Mutating a minibinder against a GIY-YIG nuclease family protein

The target, a GIY-YIG nuclease family protein from Eubacteriales: MVRIRISENLILIKQEFTDKIIIDEDIENQPKGNRGIYGLFIIENDFKECAYIGKSEIISSRITNHLYKIIDGNHAVIKLNKAFLDKESKILCEFVEPVEYRFDNYYKDAQRLASRECYWIDKYQEINQCIEQVPEGRRPDKNWWNEQAKK

The starting design, a 94-residue minibinder: MTREEEREAFREIIQRYREENPDEPFDEDGAAKIIREFAGEIGVPLDEDDEGYFDVYLEVYDFILVFDFNLDDDELEQLFDMLMRFLKDVKEEQ

Modelled complex:
């Protein structure tokens, strides 16, 4: 990959909802790639609460779809829908940890990405945040990963 | 085929899917159909029942949805690079 282009959709959302939605510059500017762990946070009275942690090969498109669901009131994490409507709350989209390709094996890097997602979910759940998430999301069969790693 | 020819074939499959399914809401199953068709065309047939591919299907779904099937060269290249990394390792498994 030689170059990453910022999504026009994120720019339009940011412009329309400047008082409600804050997008981390690292999500907007992805010169090294848009792969890693992201978070959706609720900001109220200077307090930052983690509402959702996710992983993606292309965070900008993933965040764009999350934001459209939140704006429409149809996000699965009810807290995010409520925060968007609450005058005292803002939603922060944060690039939590880059997880760039490291191996000449897609599945090793996919396992690294999934492992970091679980780490961040566990970390926030230890302080009673991200409570609507289950860390064991759908992932490839263990035997499949073990076989790919031996290559 | 050259890498550029493969990338344009991928674009054509994406565009054709929209034309052939105008009344169907786009979802992850639609993205899986697009990926399986492309993979078959370049000689890397995918097992329709392999649940281990779901994260790749989700990434393609999100990206195509955001751009409403209308990817410029840079957008297509970003998605294509990820897809070809995946398919390279699928091929080596075969």
């Amino acid at each position: 990959m030689v170059r990453i282009r910022i999504s026009e959709n994120l720019i339009l959302i940011k412009q329309e909802f400047t008082d409600k939605i804050i997008i981390d510059e690292d999500i907007e500017n992805q010169p090294k790639g848009n792969r890693g762990i992201y978070g959706l946070f609720i900001i109220e009275n200077d307090f930052k609460e983690c509402a959702y942690i996710g992983k993606s090969e292309i965070i900008s498109s993933r965040i764009t779809n999350h934001l459209y669901k939140i704006i429409d009131g149809n996000h699965a994490v009810i807290k995010l829908n409520k925060a968007f409507l609450d005058k005292e709350s803002k939603i922060l989209c944060e690039f939590v940890e880059p997880v760039e390709y490291r191996f000449d094996n897609y599945y090793k890097d996919a396992q690294r990405l999934a492992s970091r997602e679980c780490y961040w979910i566990d970390k926030y759940q230890e302080i009673n945040q991200c409570i609507e998430q289950v860390p064991e999301g759908r992932r490839p069969d263990k035997n499949w990963w073990n076989e790919q790693a031996k290559k | 085929m050259t890498r550029e020819e493969e990338r344009e074939a991928f674009r054509e499959i994406i565009q054709r899917y929209r034309e052939e399914n105008p009344d169907e809401p786009f979802d992850e199953d639609g993205a899986a159909k697009i990926i399986r068709e492309f993979a078959g065309e370049i000689g890397v047939p995918l097992d329709e029942d392999d649940e281990g591919y779901f994260d790749v299907y989700l990434e393609v779904y999100d990206f195509i949805l955001v751009f409403d099937f209308n990817l410029d060269d840079d957008e297509l290249e970003q998605l294509f690079d990820m897809l070809m990394r995946f398919l390279k390792d699928v091929k080596e498994e075969q």

The binder met the target mainly through its third and fourth helices. Helix 3 lay along the target stretch from K55 to N65, where binder D55 paired with target K55, and binder E59 and D62 with target R62. Helix 4 ran from target R3 and R5, past E57 and I58, to an aromatic patch formed by target Y101, Y106 and Y107.

All structures here were computed, so read every effect on binding as a prediction and not a measurement. Each step was made on the best design so far, the incumbent, and compared with it. Mutations always refer to the binder.

1. G52W/D81Y added an aromatic ring to each of helices 3 and 4. G52 had only grazed target P140, and D81 had no stable partner on the target. Predicted affinity decreased sharply, and the starting design was kept. The variant could not be placed reliably on the target. Tryptophan may have been too large for the space beside a glycine, but the two mutations were not tested separately.

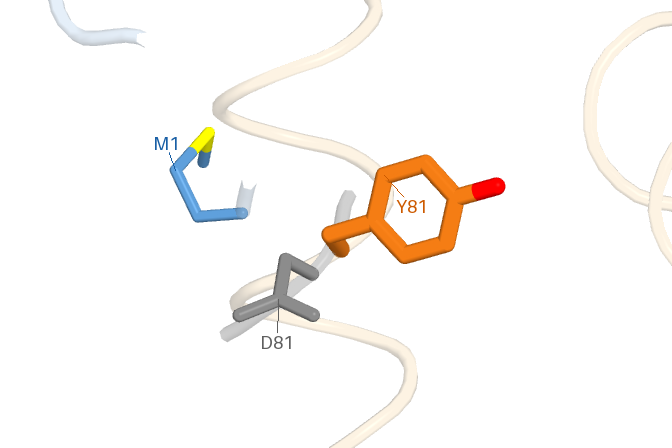
D81Y overlaid on the earlier design's pose near target M1, with the old side chain gray, the new one orange and the target's residues blue. Here and below, any dashes link polar atoms that lie close in one sampled model; the text counts only contacts that most of the models share.

2. D74W/D89E changed two aspartates in helix 4. D74 had formed a salt bridge with target R3, while D89 had rested against target N105, Y106 and Y107 and hydrogen-bonded to the Y106 backbone. The pair was predicted to impair binding severely and was dropped. No dependable binding geometry emerged. The lost salt bridge, the bulk of tryptophan or the extra reach of glutamate could each have contributed.

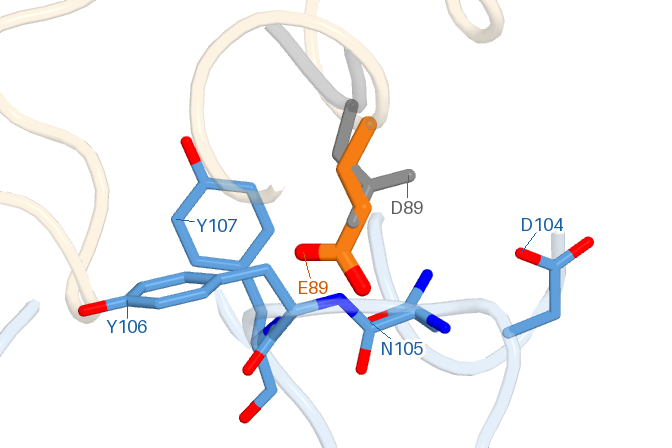
D89E on the earlier design's pose, with target D104, N105, Y106 and Y107.

3. L79D replaced a helix 4 leucine that lightly touched target I58. By the model, the variant was far less likely to bind, and it was discarded. Its position on the target was uncertain. So faint a contact hardly explains the loss; more probably, a charge was poorly tolerated where leucine had supported the binder's own hydrophobic packing.

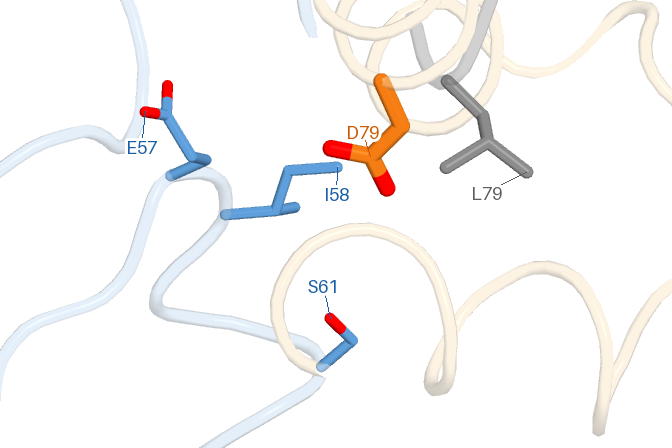
L79D superimposed on the earlier pose, beside target E57, I58 and S61.

4. M82Q put an amide in the middle of helix 4, where methionine had lain against target E57. The modelled interface deteriorated badly, leaving the incumbent in place. There was no trustworthy pose to inspect. Since glutamine is about as long as methionine, the likely problem was polarity, as an amide is costly to bury without hydrogen-bond partners.

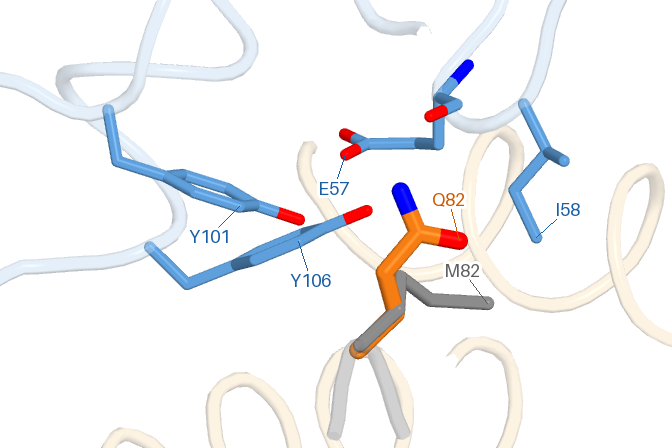
M82Q on the earlier pose, among target E57, I58, Y101 and Y106.

5. F86L trimmed the helix 4 residue that sat against target Y106 and Y107. It was far inferior by the score and was not kept. The model found no convincing placement for it. Hydrophobicity alone was apparently insufficient, and the two tyrosines may need the broad, flat face of a ring.

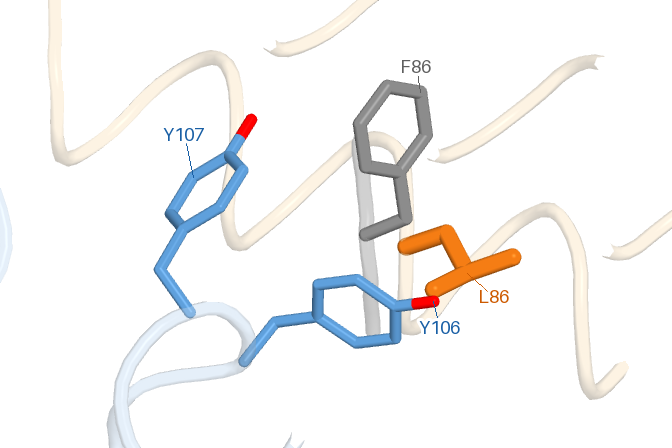
F86L laid over the earlier pose, with target Y106 and Y107.

6. L58Q altered a helix 3 leucine that had leaned on target R62. Predicted affinity increased, and this became the incumbent. Q58 itself only brushed R62. Binder D62 gained contact with target S61 while losing its backbone hydrogen bond to target N65, and the backbone of binder N70 gained one to target R5. A polar side chain plausibly suited these charged surroundings better than leucine.

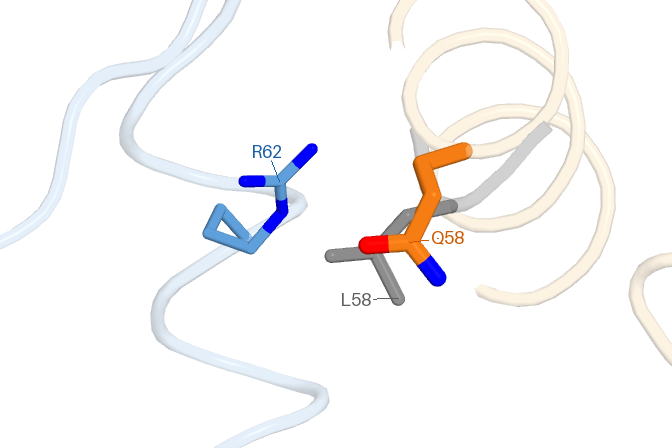
L58Q next to target R62.

7. N70E added a charge to the loop between helices 3 and 4, where the N70 backbone had bonded to target R5. Predicted affinity was essentially unchanged, so asparagine stayed. E70 made no lasting contact with the target, suggesting that the hydrogen bond had contributed little.

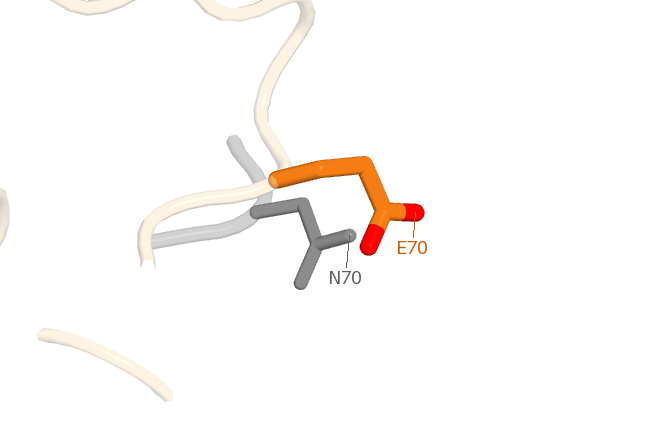
N70E, with no target residue near enough to be drawn.

8. D89T changed the helix 4 aspartate that touched target N105, Y106 and Y107 and bonded to the Y106 backbone. It was predicted to improve binding and was carried forward with L58Q. Threonine preserved all those interactions. Elsewhere, binder D62 left target S61, binder N70 lost its bond to target R5, and binder K88 lost its salt bridge to target D104. The contacts therefore do not explain the gain, though a neutral hydroxyl may be cheaper to bury beside tyrosines than a carboxylate.

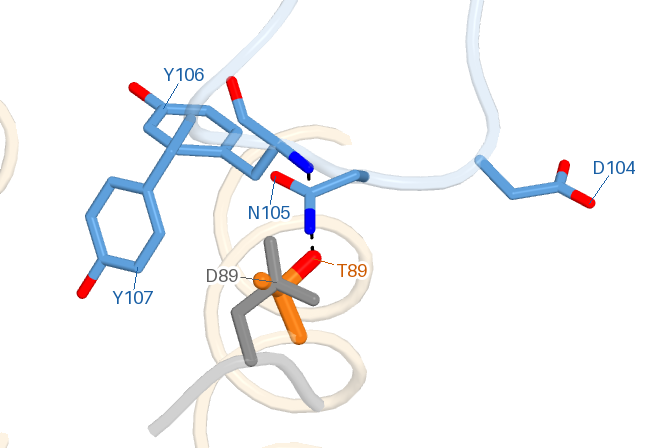
D89T with target D104, N105, Y106 and Y107.

9. Y61I replaced a helix 3 tyrosine that had no persistent target contact. The result was inferior by the score and was set aside. Isoleucine made no steady contact either, but the binder shifted and its D62 lost the hydrogen bond to target N65. The tyrosine may have helped hold helix 3 in position, a job less suited to a smaller, beta-branched residue.

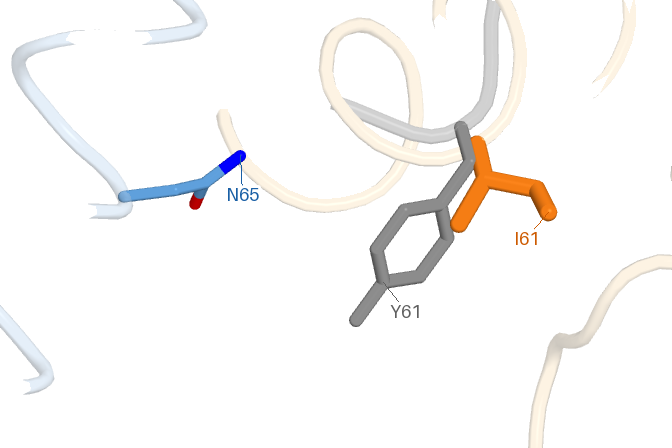
Y61I near target N65.

10. E59K/V90N reversed a charge in helix 3 and made a helix 4 position polar. E59 had hydrogen-bonded to target S56 and the E57 backbone, nestled against both, and formed a salt bridge with target R62. V90 had just skimmed target Y107. Predicted affinity decreased steeply, and neither mutation was retained. No reliable complex was obtained. Lysine facing target R62 is the natural suspect, although V90N may have shared the blame.

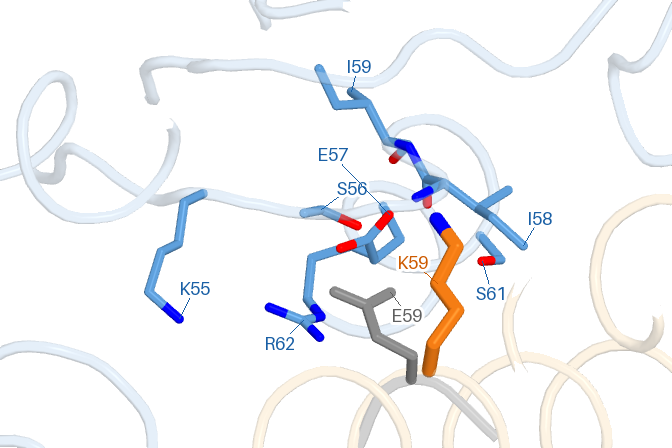
E59K on the earlier pose, with target residues including K55, S56, E57 and R62.

11. G52V gave a side chain to the helix 3 glycine, which by then lay in marginal contact with target Y107. The modelled interface improved, and G52V joined the incumbent. Valine fitted against target Y106, Y107 and A110, and binder E93 gained a hydrogen bond to target N105. A compact hydrophobic group seems to have filled space that glycine left empty.

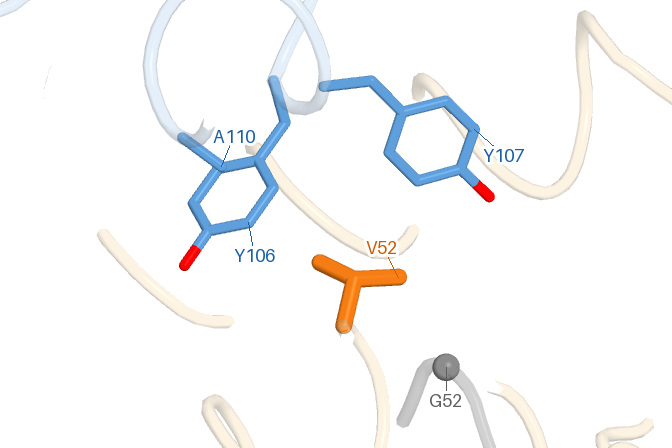
G52V with target Y106, Y107 and A110.

12. D74A removed a carboxylate early in helix 4 that no longer held any steady target contact. The variant was about as likely to bind, by the model, and was not adopted. Alanine made only glancing contact with target R5. The aspartate thus looked dispensable in this background, which does not settle what tryptophan did in step 2.

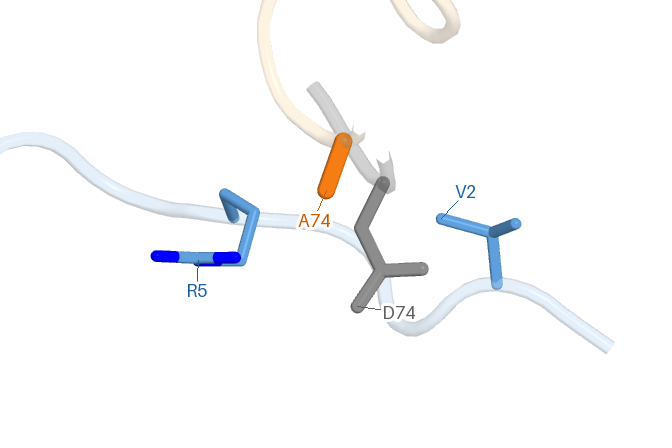
D74A near target V2 and R5.

13. D29F placed a ring on helix 2, where aspartate had not engaged the target consistently. The two designs were roughly level by the score, and the incumbent stood. F29 reached target W144, W145 and Q148, while binder Q58 lost the packing it then had against target R62. These changes may have cancelled, or the new patch may have offered little.

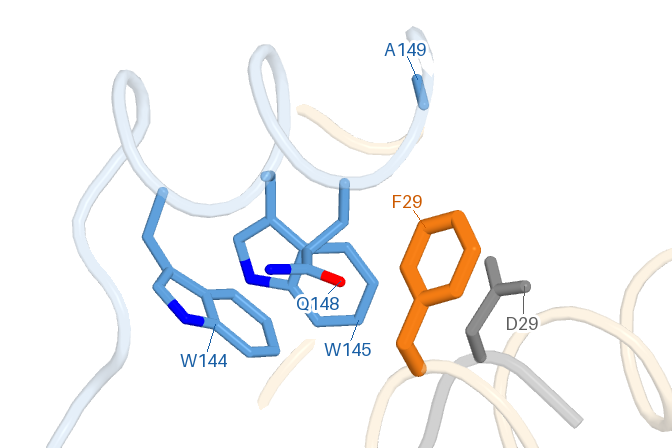
D29F with target W144, W145, Q148 and A149.

14. F63S/Q78E changed a residue in each of helices 3 and 4. Both had contacted target I58, and Q78 had also touched target K32. Together they were predicted to improve binding, and both entered the incumbent. S63 hydrogen-bonded to target S61, while E78 bonded to target N34 and lay against N34 and I58. The binder shifted, bringing its L79 onto target I58 and losing the packing of binder F54 on target W145 and binder D62 on target N65. Removing the ring may have let the helices reseat around new polar contacts, but neither mutation can be credited alone.

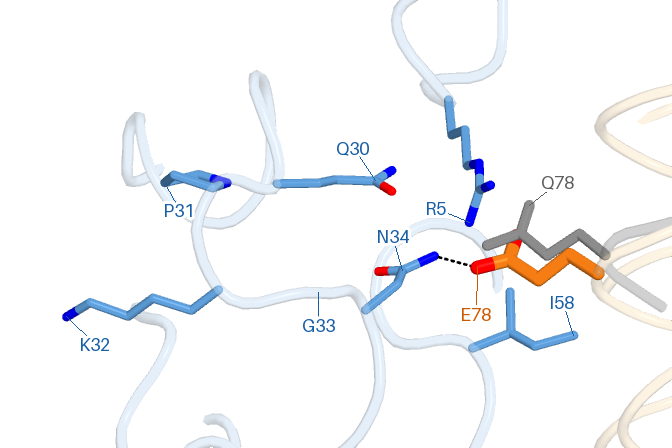
Q78E with target residues including Q30, K32, N34 and I58.

15. V52L lengthened the helix 3 side chain that rested on target Y106 and Y107. This was predicted to impair binding, so valine remained. Leucine held no stable target contact, although binder D62 regained its backbone hydrogen bond to target N65. The spot appears to suit a short, branched residue, a reading also consistent with the tryptophan variant in step 1.

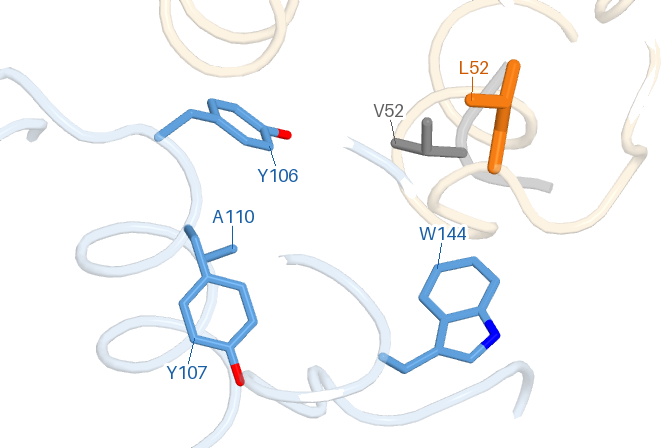
V52L with target Y106, Y107, A110 and W144.

The best design carried G52V/L58Q/F63S/Q78E/D89T. It was far superior to the start by the score, and its interface was modelled with confidence.

Its sequence: MTREEEREAFREIIQRYREENPDEPFDEDGAAKIIREFAGEIGVPLDEDDEVYFDVYQEVYDSILVFDFNLDDDELEELFDMLMRFLKTVKEEQ

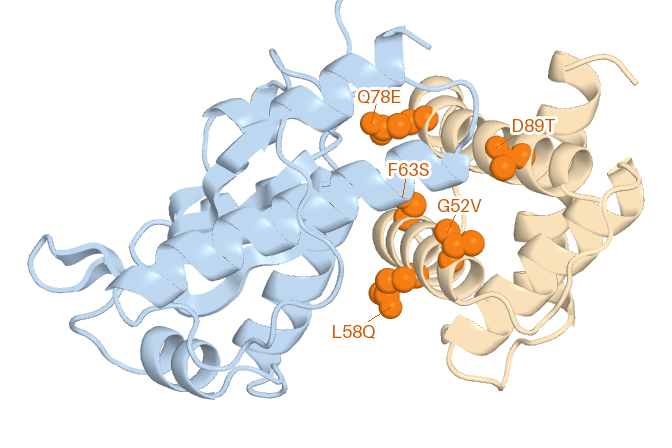
The whole final complex, with the target pale blue, the binder pale orange and the side chains that differ from the start as orange spheres.

For this target, the predictions favored a binder that matched two different surfaces. At target Y106 and Y107, they preferred a compact valine at binder position 52, an aromatic ring at 86, and a threonine at 89 bonding to the Y106 backbone, with binder V56 packed alongside. Along the polar stretch, the best design kept acidic D55, E59 and D62 facing target K55 and R62, and used glutamine at binder position 58. Near target E57 and I58, the predictions favored nonpolar binder L79 and M82, together with the binder pair S63 and E78, hydrogen-bonded to target S61 and N34.

They argued against leucine at binder position 52 or 86, aspartate at 79, glutamine at 82, and isoleucine in place of Y61, even though that tyrosine had no steady target contact. Tryptophan at 52 and lysine at 59 also looked risky, though each was tried only within a double mutation. Changes at the margins, at binder positions 29, 70 and 74, brought no predicted benefit, even when they added contacts.